The starting design is a 92-residue minibinder that lays its fourth strand against a strand of its target, ferrous iron transport protein A from Gammaproteobacteria. Every structure and outcome here is a model's prediction, plausible but unverified by experiment.

Target sequence: MPAAVSLNQLPKGAWAVVRRLAGGSELASRLAGLGLVVGARLVVLQNAGHGPMLVNVRDTRIALGRGEATKVLVEEAAP

Starting binder: MNENELSEEELKIIEKMFDILEEEEEKEDPEERKKVVKERLIEFLKKDYGRSYELKEKEDSFTILFPLSKKDIAYLIFGLESDNSLIAIIKR

Here is the predicted structure of the unmutated complex.
């Protein structure tokens, strides 16, 4: 069974499902308002290994700093 | 091309704003860090980008709204409680 990994580890083009939000309740609440909740599917649009990560969740493109990205735990999924 | 991707220009703008946040991470005083990040983000928008913006401030956070392109609006949210988090939301 694949373990959840931090979002910042996934490359551009990877699809994933959110498994846990490890940050504080305020961060989790902000992300939930954008559709980044447990069970949500996302695709990585940009991950250069530095700078912000860009992801797409439904109709929303979200850029997260590296610190925030580490707090989003995901399971890689098929497209 | 890819409908969900940002253009190179759009991505560069977003990256610069996150660079500003990273450059100020060393400040120990959260209020000074918030102030300087806010000032630098606004200066970038005014001088280097040349576009209007809207600023909304709360005690522990601020939000800057600006047009990223003709069809996309960026909402930059800076919050002190979220480990100096910056979140950019790009909507049509």
């Amino acid at each position: 069974m694949p373990a959840a990994v931090s979002l910042n580890q996934l490359p551009k083009g990877a699809w994933a499902v959110v498994r846990r939000l490890a940050g504080g309740s305020e961060l989790a609440s902000r992300l939930a308002g954008l559709g980044l909740v447990v069970g949500a599917r996302l695709v990585v649009l940009q991950n250069a290994g530095h700078g912000p990560m860009l992801v797409n969740v439904r109709d929303t493109r979200i850029a997260l700093g590296r610190g925030e990205a580490t707090k989003v735990l995901v399971e890689e999924a098929a497209p | 091309m890819n409908e969900n991707e940002l253009s190179e220009e759009e991505l560069k703008i977003i990256e610069k704003m996150f660079d500003i946040l990273e450059e100020e991470e060393e400040k120990e005083d959260p209020e000074e860090r918030k102030k300087v990040v806010k000032e630098r983000l606004i200066e970038f928008l005014k001088k280097d980008y040349g576009r209007s913006y809207e600023l909304k401030e709360k005690e522990d956070s601020f939000t800057i709204l600006f047009p990223l392109s003709k069809k996309d609006i960026a909402y930059l949210i800076f919050g002190l409680e979220s480990d100096n988090s910056l979140i950019a939301i790009i909507k049509r």

Binder residues Ala88 and Ile90 form backbone hydrogen bonds with the target's Ala63 and Arg61, while Ile87 and Ile89 rest against a target helix at Arg30 and Leu34. The binder's first helix covers target Pro52, and its N-terminal loop reaches target Lys12, Leu45 and Asn56.

Each variant is built on the incumbent, the best design so far, and compared with it. Substituted residues always belong to the binder, and the partners they touch to the target.

## Variant 1: positions 18 and 88

Arginine goes in place of Phe18, which packs against Pro52, Ala63, Leu64 and Gly65, and tryptophan in place of Ala88, which pairs with Ala63. The predicted outcome is a greatly destabilized complex. The model cannot place this binder with confidence. Charge on a nonpolar patch, or bulk on the pairing strand, could be responsible.

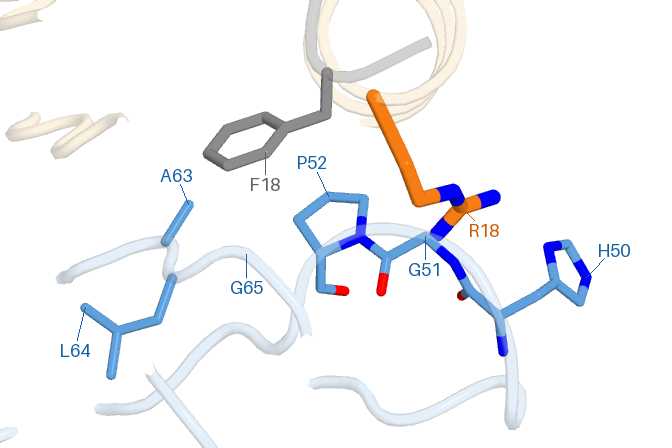
Arginine in place of Phe18, overlaid on the earlier pose near Pro52, Ala63 and Leu64, with the old side chain gray, the new orange and target residues blue. Here and below, any dashes link polar atoms that lie close in one sampled model; only those that persist from model to model count as bonds in the text.

## Variant 2: positions 2 and 89

Leucine goes in place of Asn2, which has no consistent partner, and valine in place of Ile89, which lies against Leu34. It would seem that predicted affinity ends up much higher. Leu2 settles onto Lys12, Gly13 and Leu45, while Val89 keeps Leu34. Added nonpolar burial is a likely reason, though neither substitution is tested alone. This becomes the incumbent.

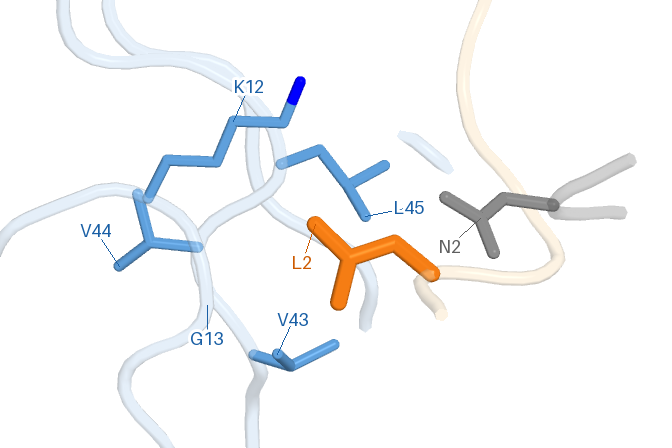
Leucine in place of Asn2, near Lys12, Gly13 and Leu45.

## Variant 3: positions 72 and 89

We try phenylalanine in place of Asp72, which forms a salt bridge with Arg61, and tyrosine in place of Val89, beside Leu34. The computed verdict is a large loss. Phe72 rests on Arg61, Tyr89 reaches Leu34 and Thr60, and binder Leu2 leaves Lys12 and Gly13. The rings may crowd the strand pairing, and Arg61 loses a polar partner.

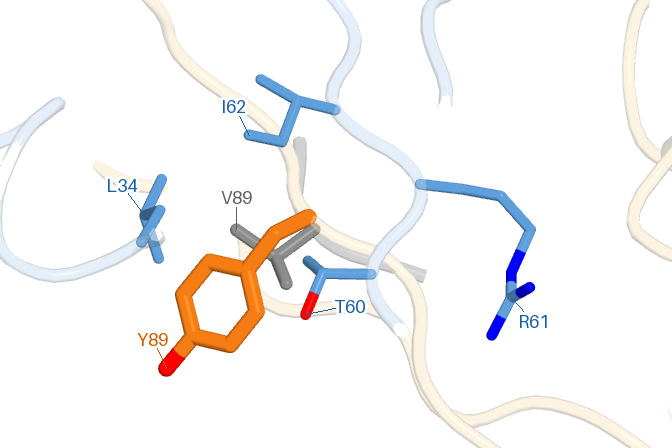
Tyrosine in place of Val89, near Leu34, Thr60 and Arg61.

## Variant 4: positions 15 and 92

Glutamine goes in place of both Glu15, which touches Pro52, and Arg92, which sits near the like-charged Arg61. The modelled complex is essentially as stable as before. Gln15 still meets Pro52 and Gln92 only grazes Arg61, suggesting that neither original charge matters much. The incumbent stays.

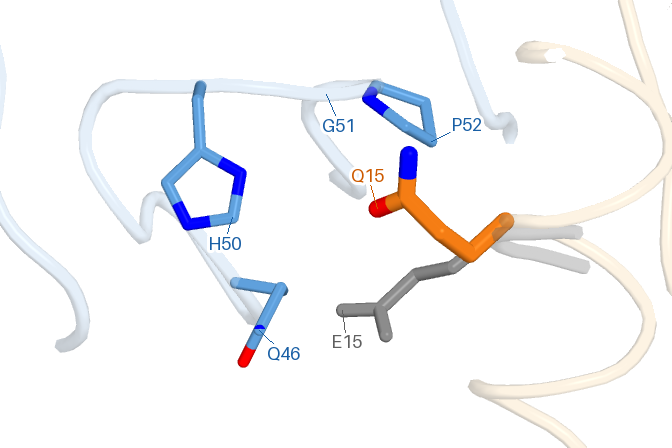
Glutamine in place of Glu15, near Gln46 and Pro52.

## Variant 5: positions 81 and 91

Here we put tyrosine in place of Glu81, which presses against the similarly negative Glu26, and histidine in place of Lys91, which brushes Thr60 and Arg61. Predicted affinity seems to stay about where it was. Tyr81 hardly reaches Glu26, or His91 Arg61. Both positions look peripheral, and the incumbent remains.

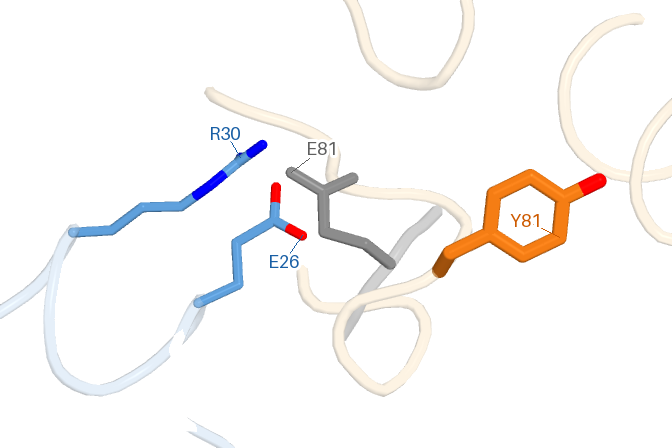
Tyrosine in place of Glu81, near Glu26 and Arg30.

## Variant 6: positions 5 and 87

Tyrosine goes in place of Glu5, the salt-bridge partner of Lys12, and alanine in place of Ile87, which packs against Leu64. The prediction is a heavy loss. Tyr5 merely skims Arg61, Ala87 makes only faint contacts, and binder Leu2 comes off its patch. Probably the loop loses an anchor, the strand loses nonpolar filling, or both.

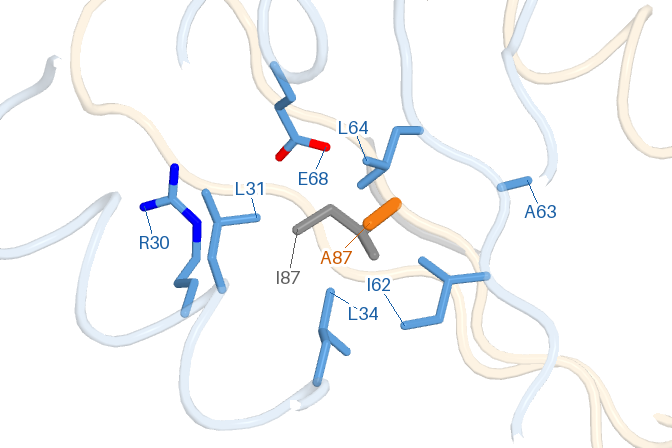
Alanine in place of Ile87, near Leu31, Leu34 and Leu64.

## Variant 7: positions 72 and 84

We put asparagine in place of Asp72, salt-bridged to Arg61, and threonine in place of Asn84, which has no regular partner. The pair is predicted to stabilize the complex, and becomes the incumbent. Asn72 hydrogen-bonds to Arg61, while Thr84 packs against Leu27 and hydrogen-bonds to Arg30.

The binder's strand also appears to slide by one residue. Ile87 now pairs with Ala63 and Val89 with Arg61, while Ala88 faces Leu34 and Leu86 meets Leu31 and Leu64. Because neighboring side chains on a strand point opposite ways, this change of register gives these positions new jobs. The gain may come from that rearrangement as much as from either side chain.

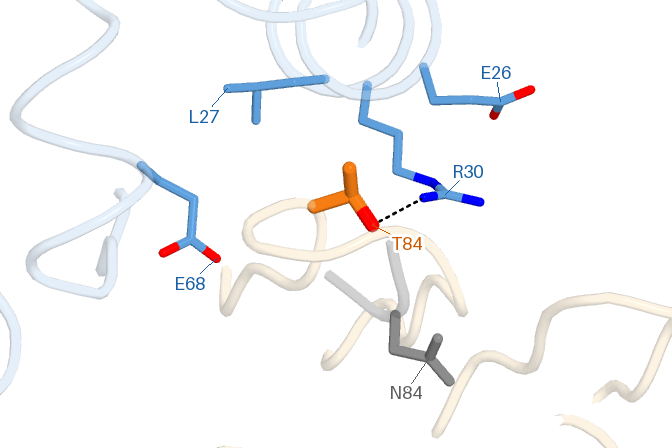
Threonine in place of Asn84, near Leu27 and Arg30, with the old binder overlaid on the new pose.

## Variant 8: positions 4 and 83

Tyrosine goes in place of Asn4, which hydrogen-bonds to Asn56 and Arg61, and leucine in place of Asp83, which touches Gly67 and Glu68 and salt-bridges Lys71. It would seem that predicted affinity falls. Tyr4 adds packing on Leu45 but lacks the bond to Asn56, Leu83 scarcely meets Glu68, and binder Thr84 loses its bonds to Arg30. Extra packing may not repay the missing polar contacts.

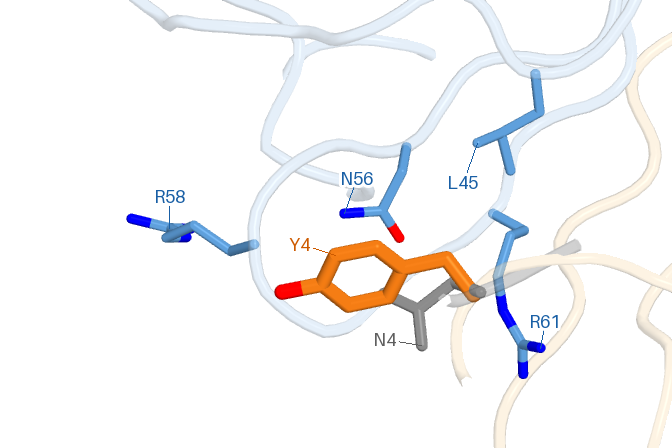
Tyrosine in place of Asn4, near Leu45, Asn56 and Arg61.

## Variant 9: positions 4 and 15

Next comes aspartate in place of Asn4, the partner of Asn56 and Arg61, with arginine in place of Glu15, on Pro52. The computed verdict is a loss. Arg15 keeps Pro52, but Asp4 only packs against Arg61, and binder Leu2 slips from Lys12 and Gly13. Both replacements for Asn4 give up the bond to Asn56, hinting that the amide steadies the loop, although neither comes alone.

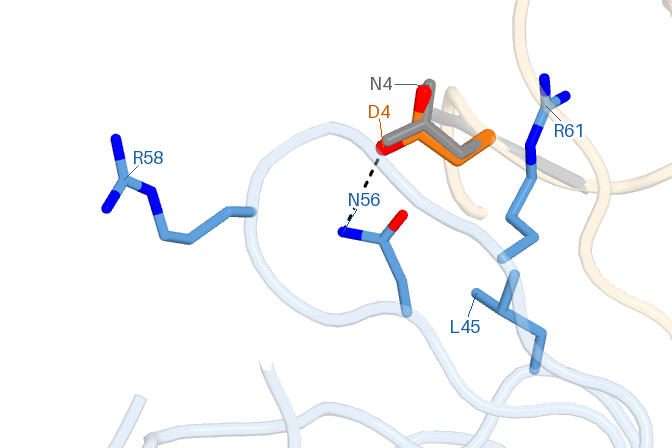
Aspartate in place of Asn4, near Asn56 and Arg61.

## Variant 10: positions 81 and 89

Serine goes in place of Glu81, beside Glu26, and leucine in place of Val89, which packs and hydrogen-bonds with Arg61. The modelled complex is destabilized. Ser81 gains a hydrogen bond to Glu26, while Leu89 keeps the backbone pairing but drops a further bond to Arg61. Leucine is the likelier cause, since position 81 has already seemed tolerant.

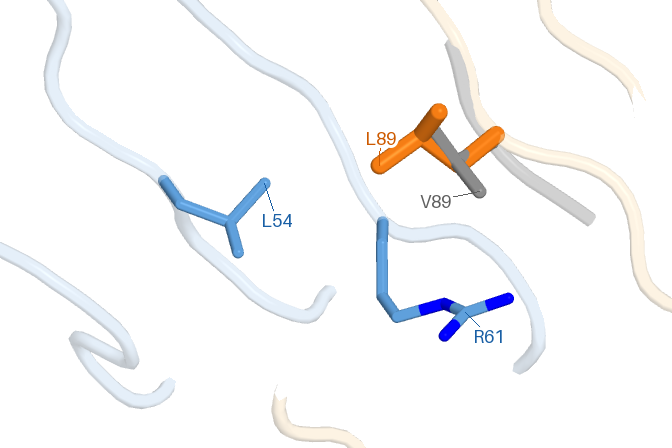
Leucine in place of Val89, near Leu54 and Arg61.

## Variant 11: positions 72 and 89

We put aspartate in place of both Asn72, hydrogen-bonded to Arg61, and Val89, paired with its backbone. Predicted affinity comes out much lower. Both aspartates form salt bridges with Arg61, but position 89 loses its backbone pairing. Aspartate is a poor strand former, and the ion pairs apparently cannot compensate.

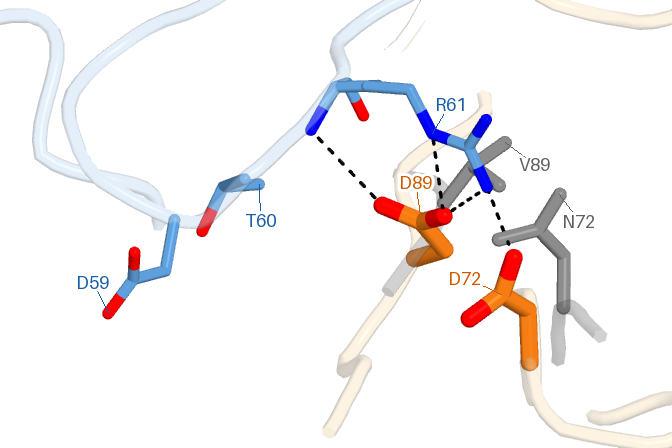
Aspartate in place of Val89 and Asn72, near Thr60 and Arg61.

## Variant 12: positions 78 and 88

Leucine goes in place of Phe78, which brushes Arg30, and glycine in place of Ala88, which rests on Leu34. The model's verdict is a loss. Leu78 finds no lasting partner, and Gly88 pairs with Ala63, as position 88 does in the starting design. Removing the methyl group against Leu34 may let the strand slip.

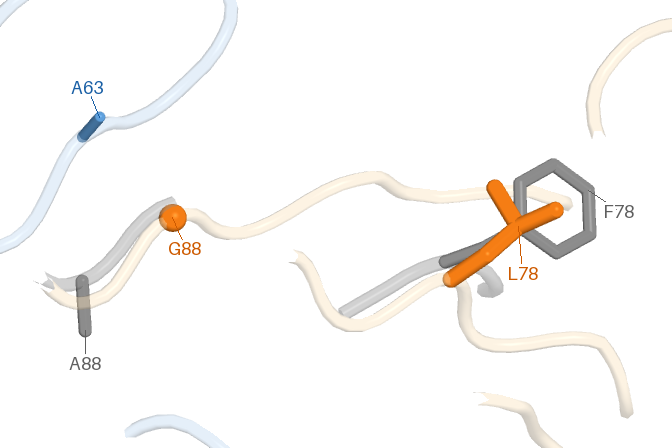
Glycine in place of Ala88 and leucine in place of Phe78, with Ala63, the old binder overlaid on the new pose.

## Variant 13: positions 81 and 86

Isoleucine goes in place of both Glu81, next to Glu26, and Leu86, which packs against Arg30, Leu31 and Leu64. Predicted stability is practically unchanged. Ile81 grazes Glu26, and Ile86 keeps both leucines, so this hydrophobic site seems to accept either isomer. The incumbent is retained.

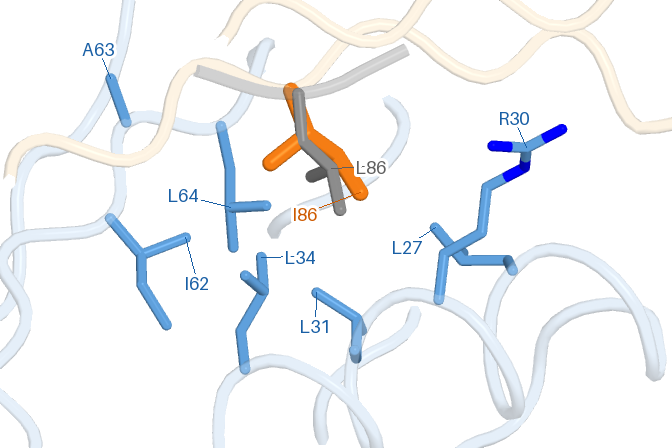
Isoleucine in place of Leu86, near Arg30, Leu31 and Leu64.

## Variant 14: position 91

The sole substitution is proline in place of Lys91, which lightly touches Arg61. It would seem that modelled affinity stays about level. Pro91 just reaches Asp59 and Arg61. Proline lacks a backbone hydrogen to donate, but this position lies beyond the paired stretch, which may explain the tolerance. The incumbent stays.

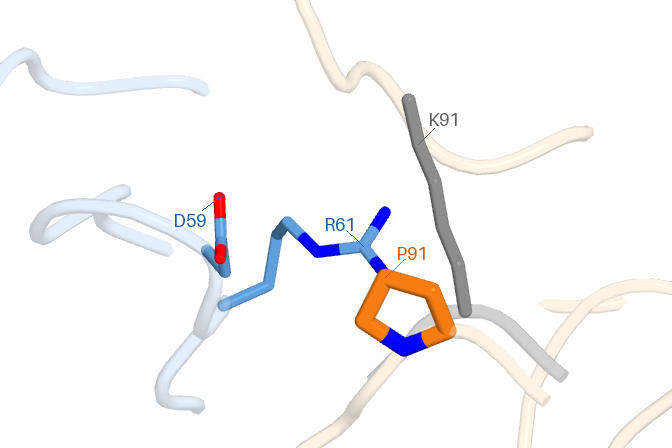
Proline in place of Lys91, near Asp59 and Arg61.

## Variant 15: positions 77 and 87

We try valine in place of Ile77, which leans on Arg30, and arginine in place of Ile87, which pairs with Ala63. The computed verdict is a large loss. Val77 loses contact, and Arg87 salt-bridges Glu68 but sits near the positive Arg30. The binder shifts, with Ala88 and Ile90 resuming their original pairings, so the cost may lie in abandoning the newer register.

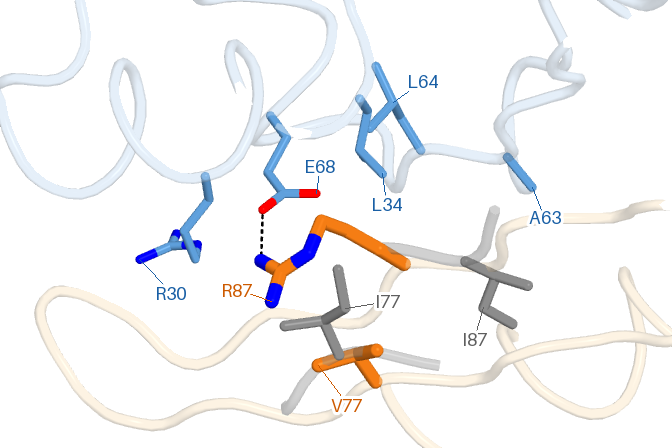
Arginine in place of Ile87 and valine in place of Ile77, near Arg30, Leu64 and Glu68.

## Variant 16: position 89

Now leucine alone goes in place of Val89, the partner of Arg61. It is predicted to destabilize the complex severely. The backbone pairing survives, but the further bond to Arg61 goes, and binder Asn4 and Thr84 lose contacts with Asn56 and Arg30. Compact, beta-branched valine probably suits this strand position better. The contacts do not explain why the loss exceeds that of variant 10.

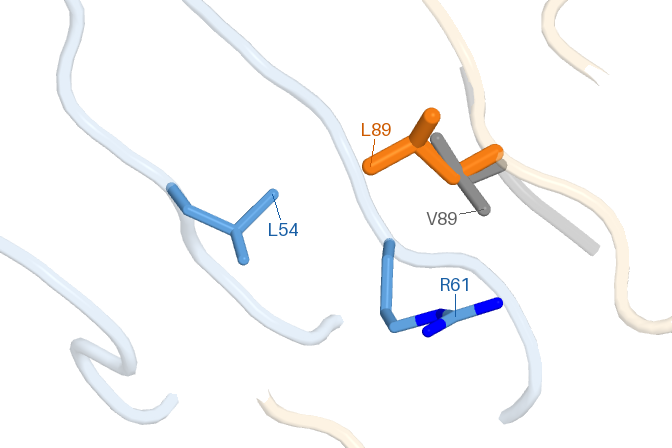
Leucine in place of Val89, beside Leu54 and Arg61.

## Variant 17: positions 85 and 87

Glycine goes in place of Ser85, whose backbone hydrogen-bonds to Glu68, and valine in place of Ile87, paired with Ala63. Predicted affinity appears to remain much as it was. Gly85 only brushes Ala63 and Gly65, while Val87 preserves the pairing. Serine seems to add little, and valine seems an adequate stand-in. The incumbent holds.

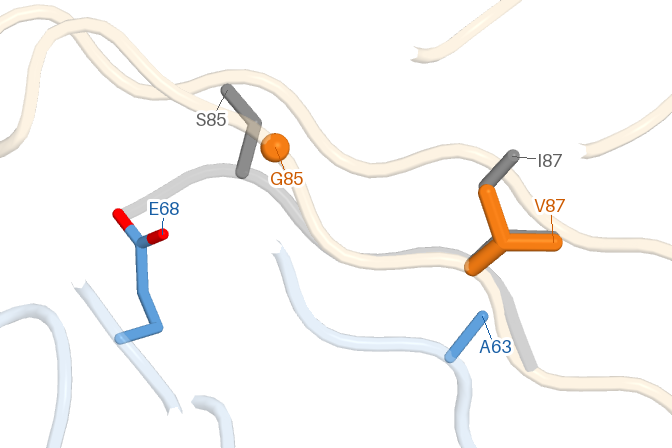
Valine in place of Ile87 and glycine in place of Ser85, near Ala63 and Glu68.

## Variant 18: position 85

We put lysine in place of Ser85, which meets Glu68 through its backbone. The computed verdict is a gain, and this becomes the incumbent. Lys85 keeps that bond and adds packing and a salt bridge with Glu68. Binder Asp83 loses its bridge to Lys71, while Ser82 settles against Gly24. The gain belongs to this one substitution, and complementary charge is the likely reason.

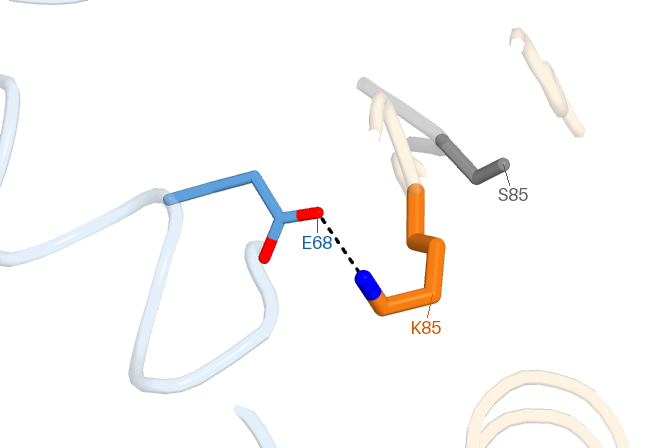
Lysine in place of Ser85, near Glu68.

## Variant 19: positions 22 and 84

Alanine goes in place of Glu22, near the like-charged Glu68, and phenylalanine in place of Thr84, which hydrogen-bonds to Glu26 and packs against Leu27 and Arg30. The predicted outcome is a less stable complex. Ala22 has no consistent partner. Phe84 spreads over Glu26, Leu27, Arg30 and Glu68 without the hydrogen bond, and binder Glu81 and Ser82 lose contacts. The ring may displace that loop.

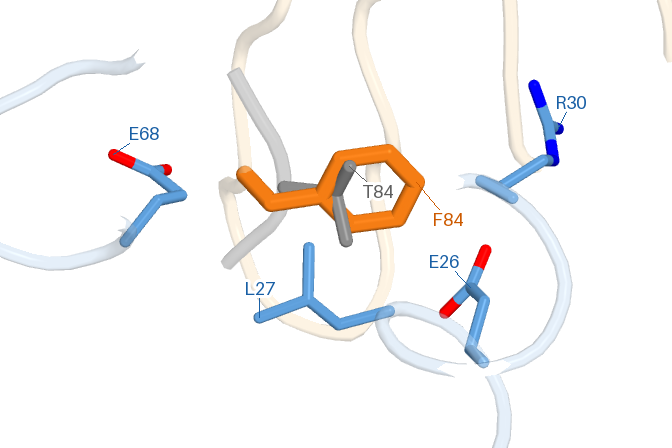
Phenylalanine in place of Thr84, near Glu26, Leu27, Arg30 and Glu68.

## The resulting design

The best design overall is variant 18, carrying Leu2, Asn72, Thr84, Lys85 and Val89. Its interface is modelled with confidence, and it is predicted to bind far better than the start.

Final binder: MLENELSEEELKIIEKMFDILEEEEEKEDPEERKKVVKERLIEFLKKDYGRSYELKEKEDSFTILFPLSKKNIAYLIFGLESDTKLIAVIKR

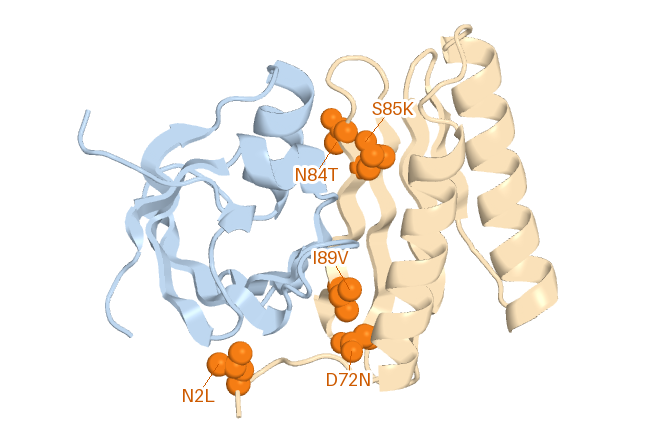
The final complex, with the target pale blue, the binder pale orange and side chains that differ from the start as orange spheres.

## What the target wants

The predictions favor a binder strand that pairs with target Ala63 and Arg61 through beta-branched residues: isoleucine or valine at 87, and valine at 89. Binder position 86 suits leucine or isoleucine against target Leu31 and Leu64, with Ala88 against Leu34. At the strand's entrance, they favor a small polar threonine at 84 and lysine at 85, facing target Glu68.

Around the strand, the favored binder has Leu2 on the target's Leu45 patch, Asn4 bonded to Asn56, Glu5 beside Lys12, Phe18 over Pro52 and Asn72 near Arg61. Evidence for these comes from paired substitutions and is less certain. Binder positions 81, 91 and 92 appear permissive.

The predictions argue against leucine at 89 and, more tentatively, against aspartate there, arginine at 87, glycine at 88 and aromatic rings at 4 or 84. Above all, they disfavor buying a salt bridge or extra packing at the cost of the strand's pairing and register.